User: How can a binder hold a site that mixes greasy side chains, which favor burial, with charges and backbone groups that need polar partners? The target is a phosphoribosyltransferase domain-containing protein from Chloroflexota.

Target: MRQEVLTWDDVDRLIGSLLPQFRGVFEAMIMITRGGIVPGGILSEALDIKHALTAAVDFPASEVTAAKLMALPEFLQFPEDRLLTGRRTLVVDDVWGSGRTITAVKSRVEAAGGLPELCVLHYNPSRTMFTKAWPTYYAAITDARIVYPWEIDRGGPEGVPAGAPQTN

Starting minibinder: DELKEILKAILKALEEYSKKNDSPEYKKAIELLKKMIKSDVSKEDLEELAEKIAKVNPIFNYMVDILENFIQ

The two are predicted to dock like this:
Amino acid sequence: MRQEVLTWDDVDRLIGSLLPQFRGVFEAMIMITRGGIVPGGILSEALDIKHALTAAVDFPASEVTAAKLMALPEFLQFPEDRLLTGRRTLVVDDVWGSGRTITAVKSRVEAAGGLPELCVLHYNPSRTMFTKAWPTYYAAITDARIVYPWEIDRGGPEGVPAGAPQTN
Amino acid sequence: DELKEILKAILKALEEYSKKNDSPEYKKAIELLKKMIKSDVSKEDLEELAEKIAKVNPIFNYMVDILENFIQ
């Protein structure tokens, strides 16, 4: 699969294309860790969203079949329901690859009585596992593996391998 | 059969959640799923299943979205 390496200028342009798509006030934001942290931080400031929250999701089974992807994820961390109930909530991740992570978060927000809308920088319709679900907001469509500037290896023991599977 | 494996995964999730929230909606969805796993599954069966699990708890909306792939 082709790989695209982005600069911070590229990220700035992606954010710039998202901002005019939003209407009204979001009362909360959920940044899906880790990929959603940087775009969510930028967007929470730009949209003046005071309740910037996080969700950490784990899919313990390896990605093999649609049945294994259907397993409910483990929410390692998720906001208390009272922070979401009745609130228009922007759910942010970097990429919609399979879409399973962000749609699972969507359903969990709905279970809390929240009103989620989904935002990513890149939408990959060639890799999505859904025929009737897609991001509410996206900056660009891609068919490539995206390497964001915050993913660049800065000297860990193994480094962050370019092309690591994106399961979100 | 991929669809049957999906139905089994949904059944497992419903059974786990029903232990905490036993209700007629859980029982109806579980009963339908058990029948569908044992038989040929029609499009109408899938539509009925999606409606039932959507009424159980919004946490299952994720699974409804997957089922929609087969209800074309």

Expert: It has to cover the nonpolar surface while replacing the hydrogen bonds that polar groups lose with water. Every structure and effect here comes from structure prediction, with nothing measured in a lab. Each mutant is made from the working design, the best so far, and its substitutions carry forward only if it does better.

User: Characterise the outcome of A13→D with I59→L.

Expert: Predicted binding is impaired. Binder A13, in helix 1, starts against target L72, and the binder's loop residue I59 against target R108 and A111. The mutant has no reliable pose, and neither substitution can be blamed alone.

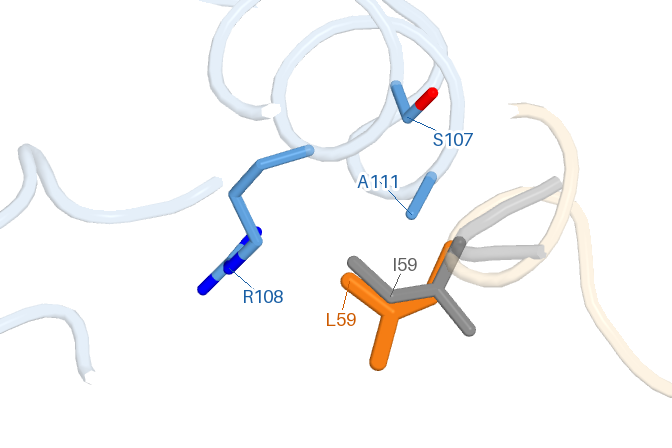
I59→L near target S107, R108 and A111, with the old side chain gray, the new one orange and target residues blue. The close-ups each come from a single predicted structure, whose polar contacts are dashed; the text follows the consensus of the predictions, so the two can differ.

User: How does Y62→W compare with the working design?

Expert: It falls short in predicted affinity. The helix 4 tyrosine hydrogen-bonds to the target's L69 backbone and nestles among M70, R100, T103, A104 and F130. Tryptophan may fit this arrangement poorly, but its placement is uncertain.

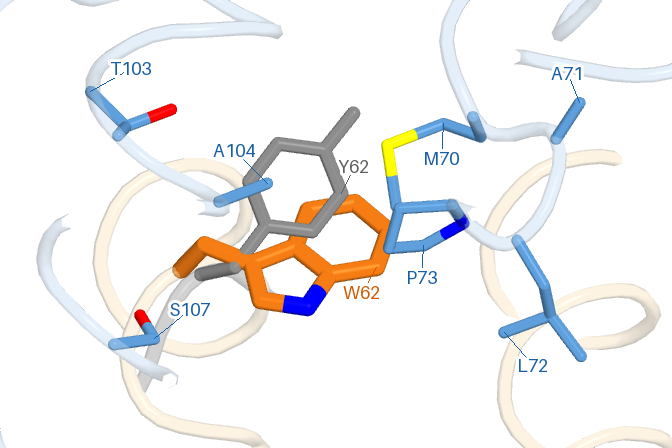
Y62→W near target M70, L72, T103 and S107.

User: After Y17→I and P58→T, does the binder attach better?

Expert: No, it is predicted to attach far less well. Binder Y17, in helix 1, covers target L72, while the loop proline meets target E110 and A111. Losing aromatic surface or loop rigidity could matter, though no dependable pose emerges.

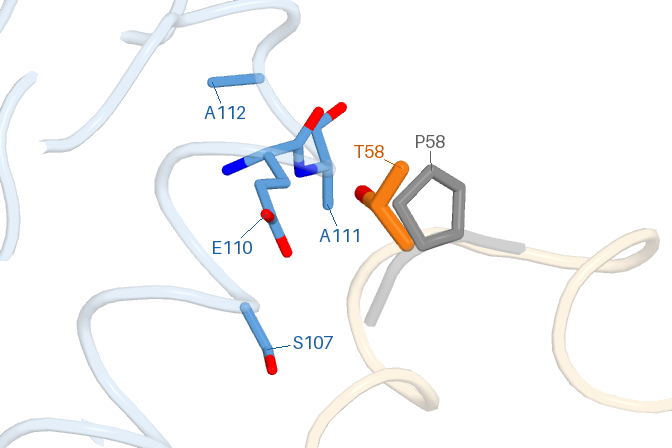
P58→T, overlaid on the earlier pose, near target E110 and A111.

User: What is the outcome of A13→T?

Expert: Predicted binding improves greatly, and this becomes the working design. Alanine rests on target L72, whereas threonine only grazes M70, A71 and L72, so the benefit may come from the interface resettling. Binder A9 now reaches target M70, and binder I59 reaches target L72. Binder Y62 gains a hydrogen bond to the target's M70 backbone while leaving R100, A104 and F130.

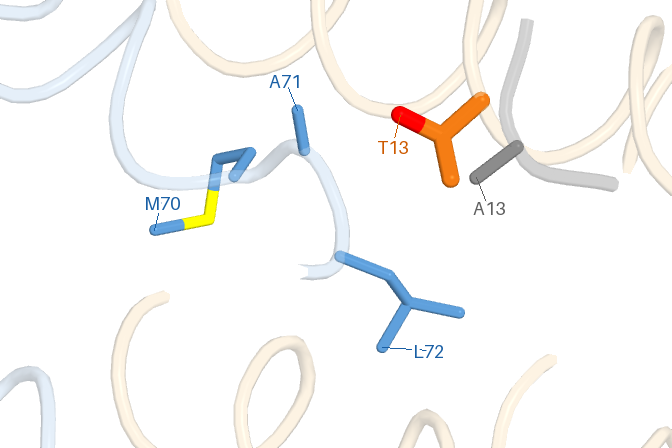
A13→T near target M70, A71 and L72.

User: How does Y62→W compare on this background?

Expert: It closely matches the working design in predicted affinity, so tyrosine stays. Tryptophan gives up hydrogen bonds to the target's M70 and L72 backbone but adds contact with L69 and A71. Broader packing may offset the lost bonds.

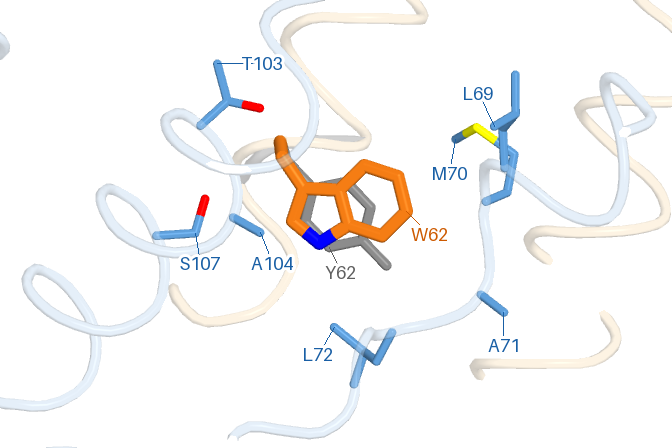
Y62→W near target L69, M70, A71 and L72.

User: Does N69→T make the binder attach better?

Expert: No, modelled attachment is much weaker. This helix 4 asparagine hydrogen-bonds to the target's M129 and T131 backbone and the T131 side chain. Threonine hardly reaches that loop, probably because it is shorter and lacks the amide.

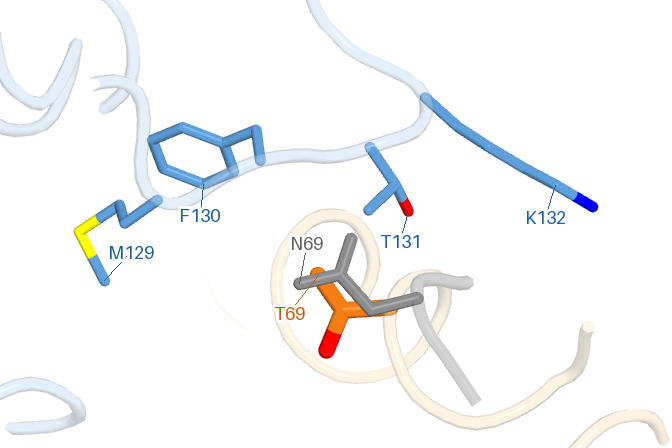
N69→T near target M129, F130 and T131.

User: Characterise the effect of T13→D.

Expert: Predicted binding is severely impaired. Aspartate gains a hydrogen bond to the target's L72 backbone, but binder A9 and I10 leave target M70, and binder Y62 loses its bond there. A charge may be costly beside this greasy patch.

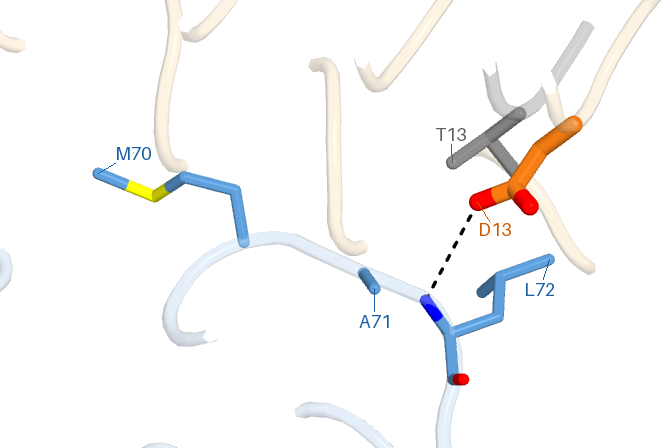
T13→D near target M70, A71 and L72.

User: How does Y62→S measure up?

Expert: It falls far short in computed affinity. Serine keeps contact with target T103 and the main-chain bond to target S107, but loses both packing and hydrogen bonds at target M70 and L72. It seems too small to span the gap.

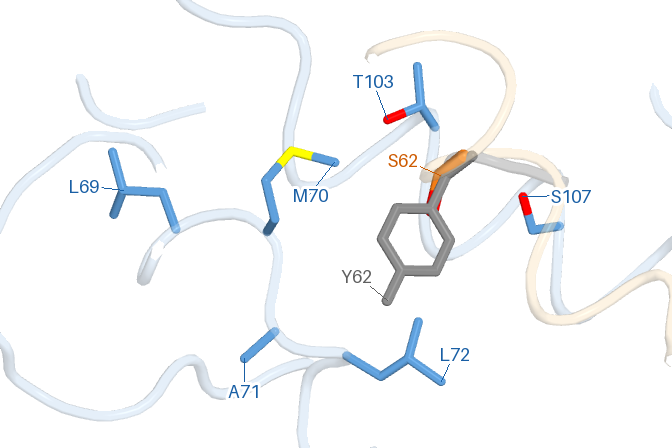
Y62→S near target M70, L72, T103 and S107.

User: Is attachment better after N57→Y?

Expert: No, it is expected to be far worse. This loop asparagine only brushes target A111. A bulky ring might disturb the binder's loop, but without a trustworthy pose the contacts cannot explain the loss.

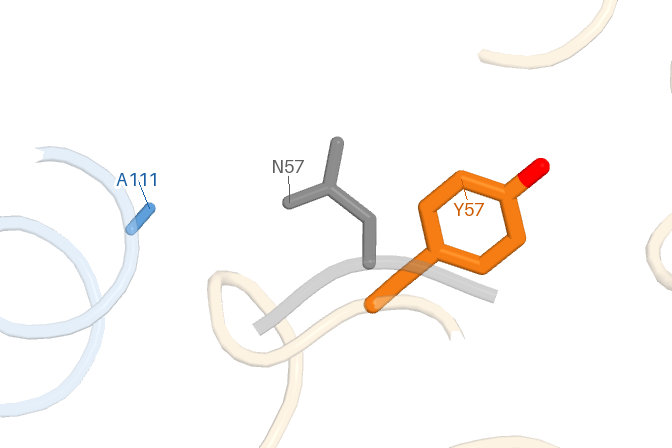
N57→Y near target A111.

User: What does N69→Q do to binding?

Expert: It sharply impairs predicted binding. Glutamine retains packing and the bond to the target's T131 backbone, but loses those to the M129 backbone and T131 side chain. Together with the threonine mutant, this suggests that both the amide and its reach matter.

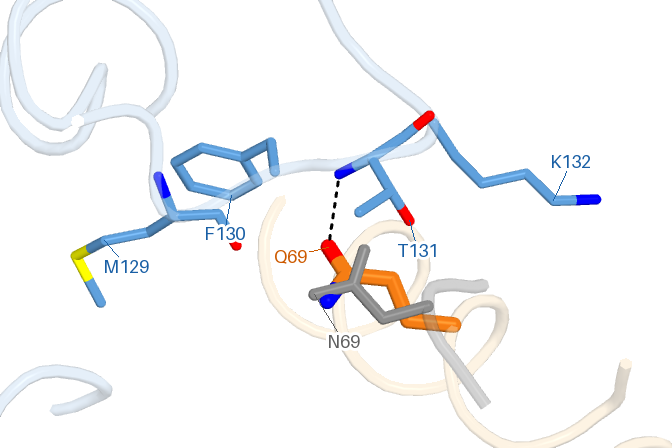
N69→Q near target M129, F130 and T131.

User: How does I59→N compare with the working design?

Expert: Its predicted affinity is far lower. Isoleucine lies against target L72 and R108, and a polar amide probably replaces that nonpolar contact poorly. The mutant cannot be placed with confidence.

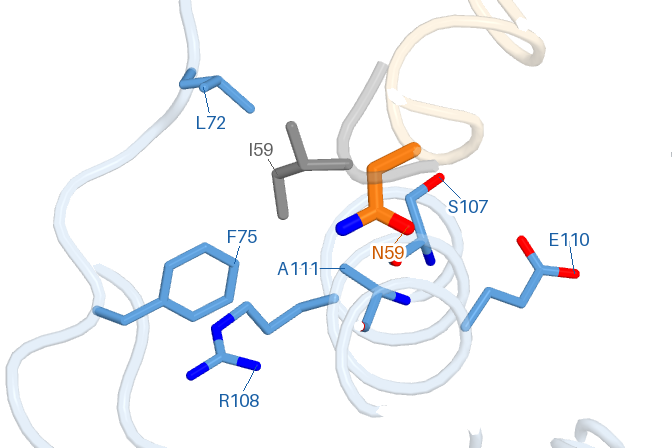
I59→N, overlaid on the earlier pose, near target L72, R108 and A111.

User: Does the binder hold on better with I6→A?

Expert: No, it is modelled to hold far less well. Alanine in helix 1 still touches target M70, and binder L67 joins it, but binder A9 loses that contact and binder I71 loses its backbone bond to target K132. Isoleucine's bulk may help seat the helix.

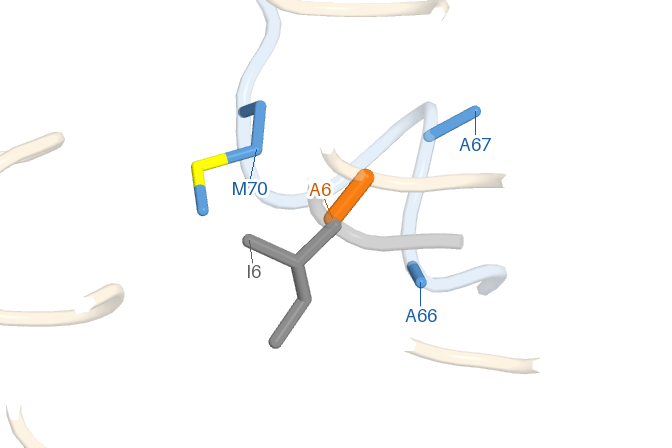
I6→A near target A66, A67 and M70.

User: Characterise I66→L combined with L67→F.

Expert: Predicted binding is greatly impaired. In helix 4, binder L66 keeps isoleucine's contacts with target M70, M129 and F130 and adds target L69. Binder F67 reaches target M70, where leucine had no steady contact. Yet binder Y62 loses its hold on that methionine, so the pair may displace a more useful interaction.

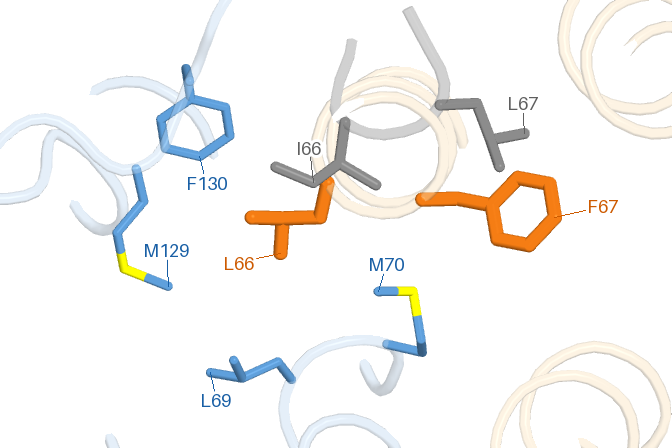
I66→L and L67→F near target L69, M70, M129 and F130.

User: Where does E68→Y stand against the working design?

Expert: It falls short in predicted affinity. Both side chains lie against target K132 from helix 4, but only glutamate forms a salt bridge. Losing that charge pair is a plausible cause.

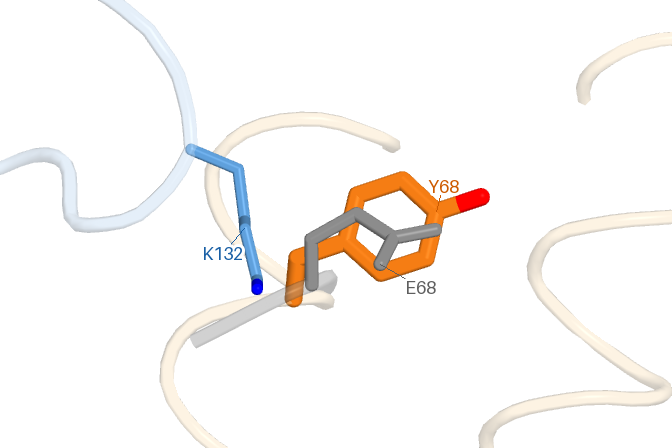
E68→Y near target K132.

User: Does the binder attach better after K52→L?

Expert: Yes, it is predicted to attach better, and the substitution is kept. Neither residue at this helix 3 position steadily touches the target, so the effect is presumably indirect. Binder I6 gains target A66, and binder Y62 trades backbone partners, from target M70 and L72 to L69. These shifts do not clearly explain the gain.

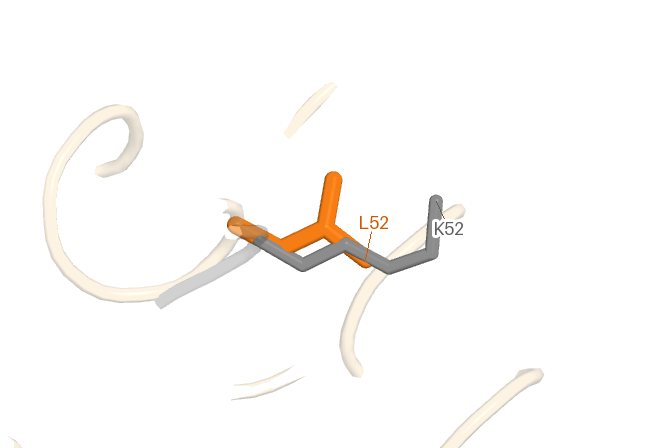
K52→L, with no target residue close enough to draw.

User: What is the binding outcome of Y62→V?

Expert: Computed binding is heavily impaired. Tyrosine here bonds to the target's L69 backbone and rests on L69, L72 and T103. The valine pose is unresolved, but like serine it probably lacks the reach of an aromatic ring.

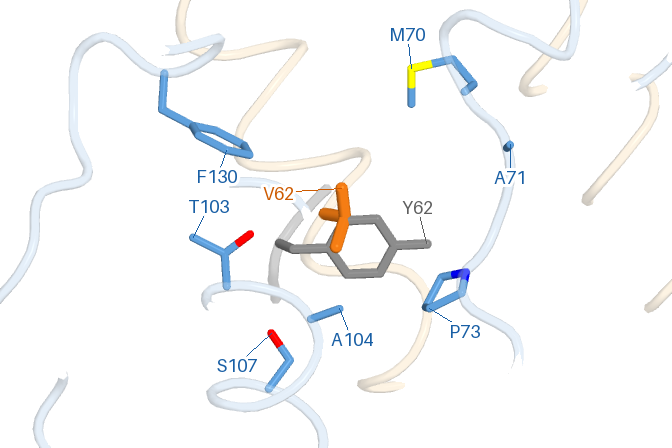
Y62→V near target M70, T103 and S107.

User: How does A9→G with A54→R compare?

Expert: It outperforms the working design in predicted affinity, and both carry forward. In helix 1, glycine only skims target A67 and M70, where alanine made firmer contact. Binder position 54, in helix 3, has no steady target contact either way. Binder Y62 regains its bonds to the target's M70 and L72 backbone, which may help, but neither substitution can be credited alone.

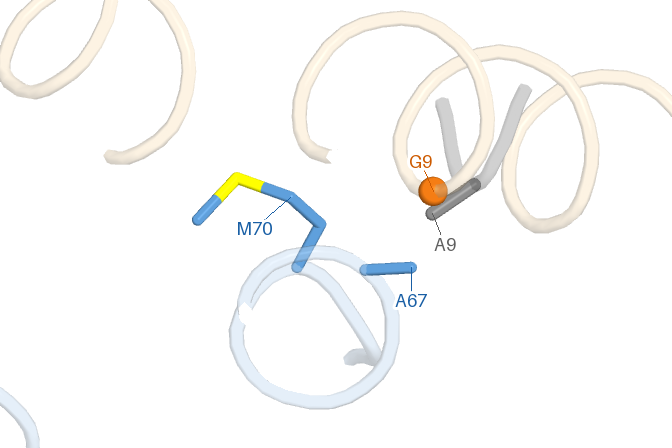
A9→G near target A67 and M70.

User: Which design is best overall?

Expert: The one carrying A9→G, A13→T, K52→L and A54→R. Its predicted binding is far better than the starting design's, and its interface is confidently modelled, with binder T13 now hydrogen-bonded to the target's M70 backbone.

Final design: DELKEILKGILKTLEEYSKKNDSPEYKKAIELLKKMIKSDVSKEDLEELAELIRKVNPIFNYMVDILENFIQ

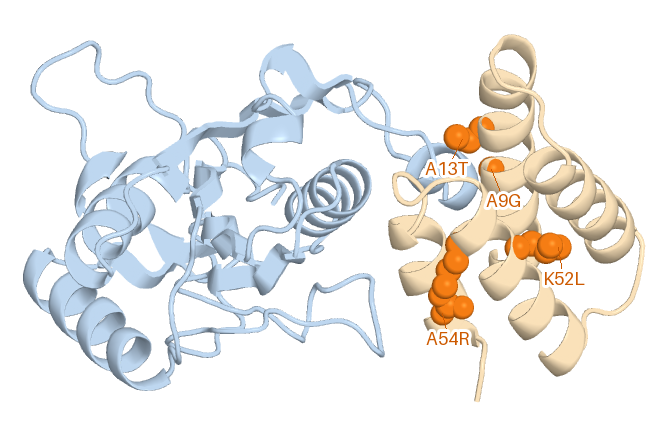
The final complex, with the target pale blue, the binder pale orange and side chains that differ from the start as orange spheres.

User: What does this target want from a binder?

Expert: The predictions favor nonpolar cover over target M70 and L72, supplied by binder I6, I10, Y17, I59, F60 and I66, together with hydrogen bonds to the target's backbone. Binder position 62 does best with a large aromatic, where tyrosine is never beaten, and position 13 with small, neutral, polar threonine. Along the target's M129 to K132 loop, they favor asparagine at binder position 69 and a salt-bridging glutamate at 68.

On the binder, they disfavor aspartate at 13, small side chains at 6 or 62, asparagine at 59, tyrosine at 57 or 68, altered reach at 69, and leucine at 66 paired with phenylalanine at 67. Added contacts do not reliably improve predicted binding when existing ones are lost in exchange.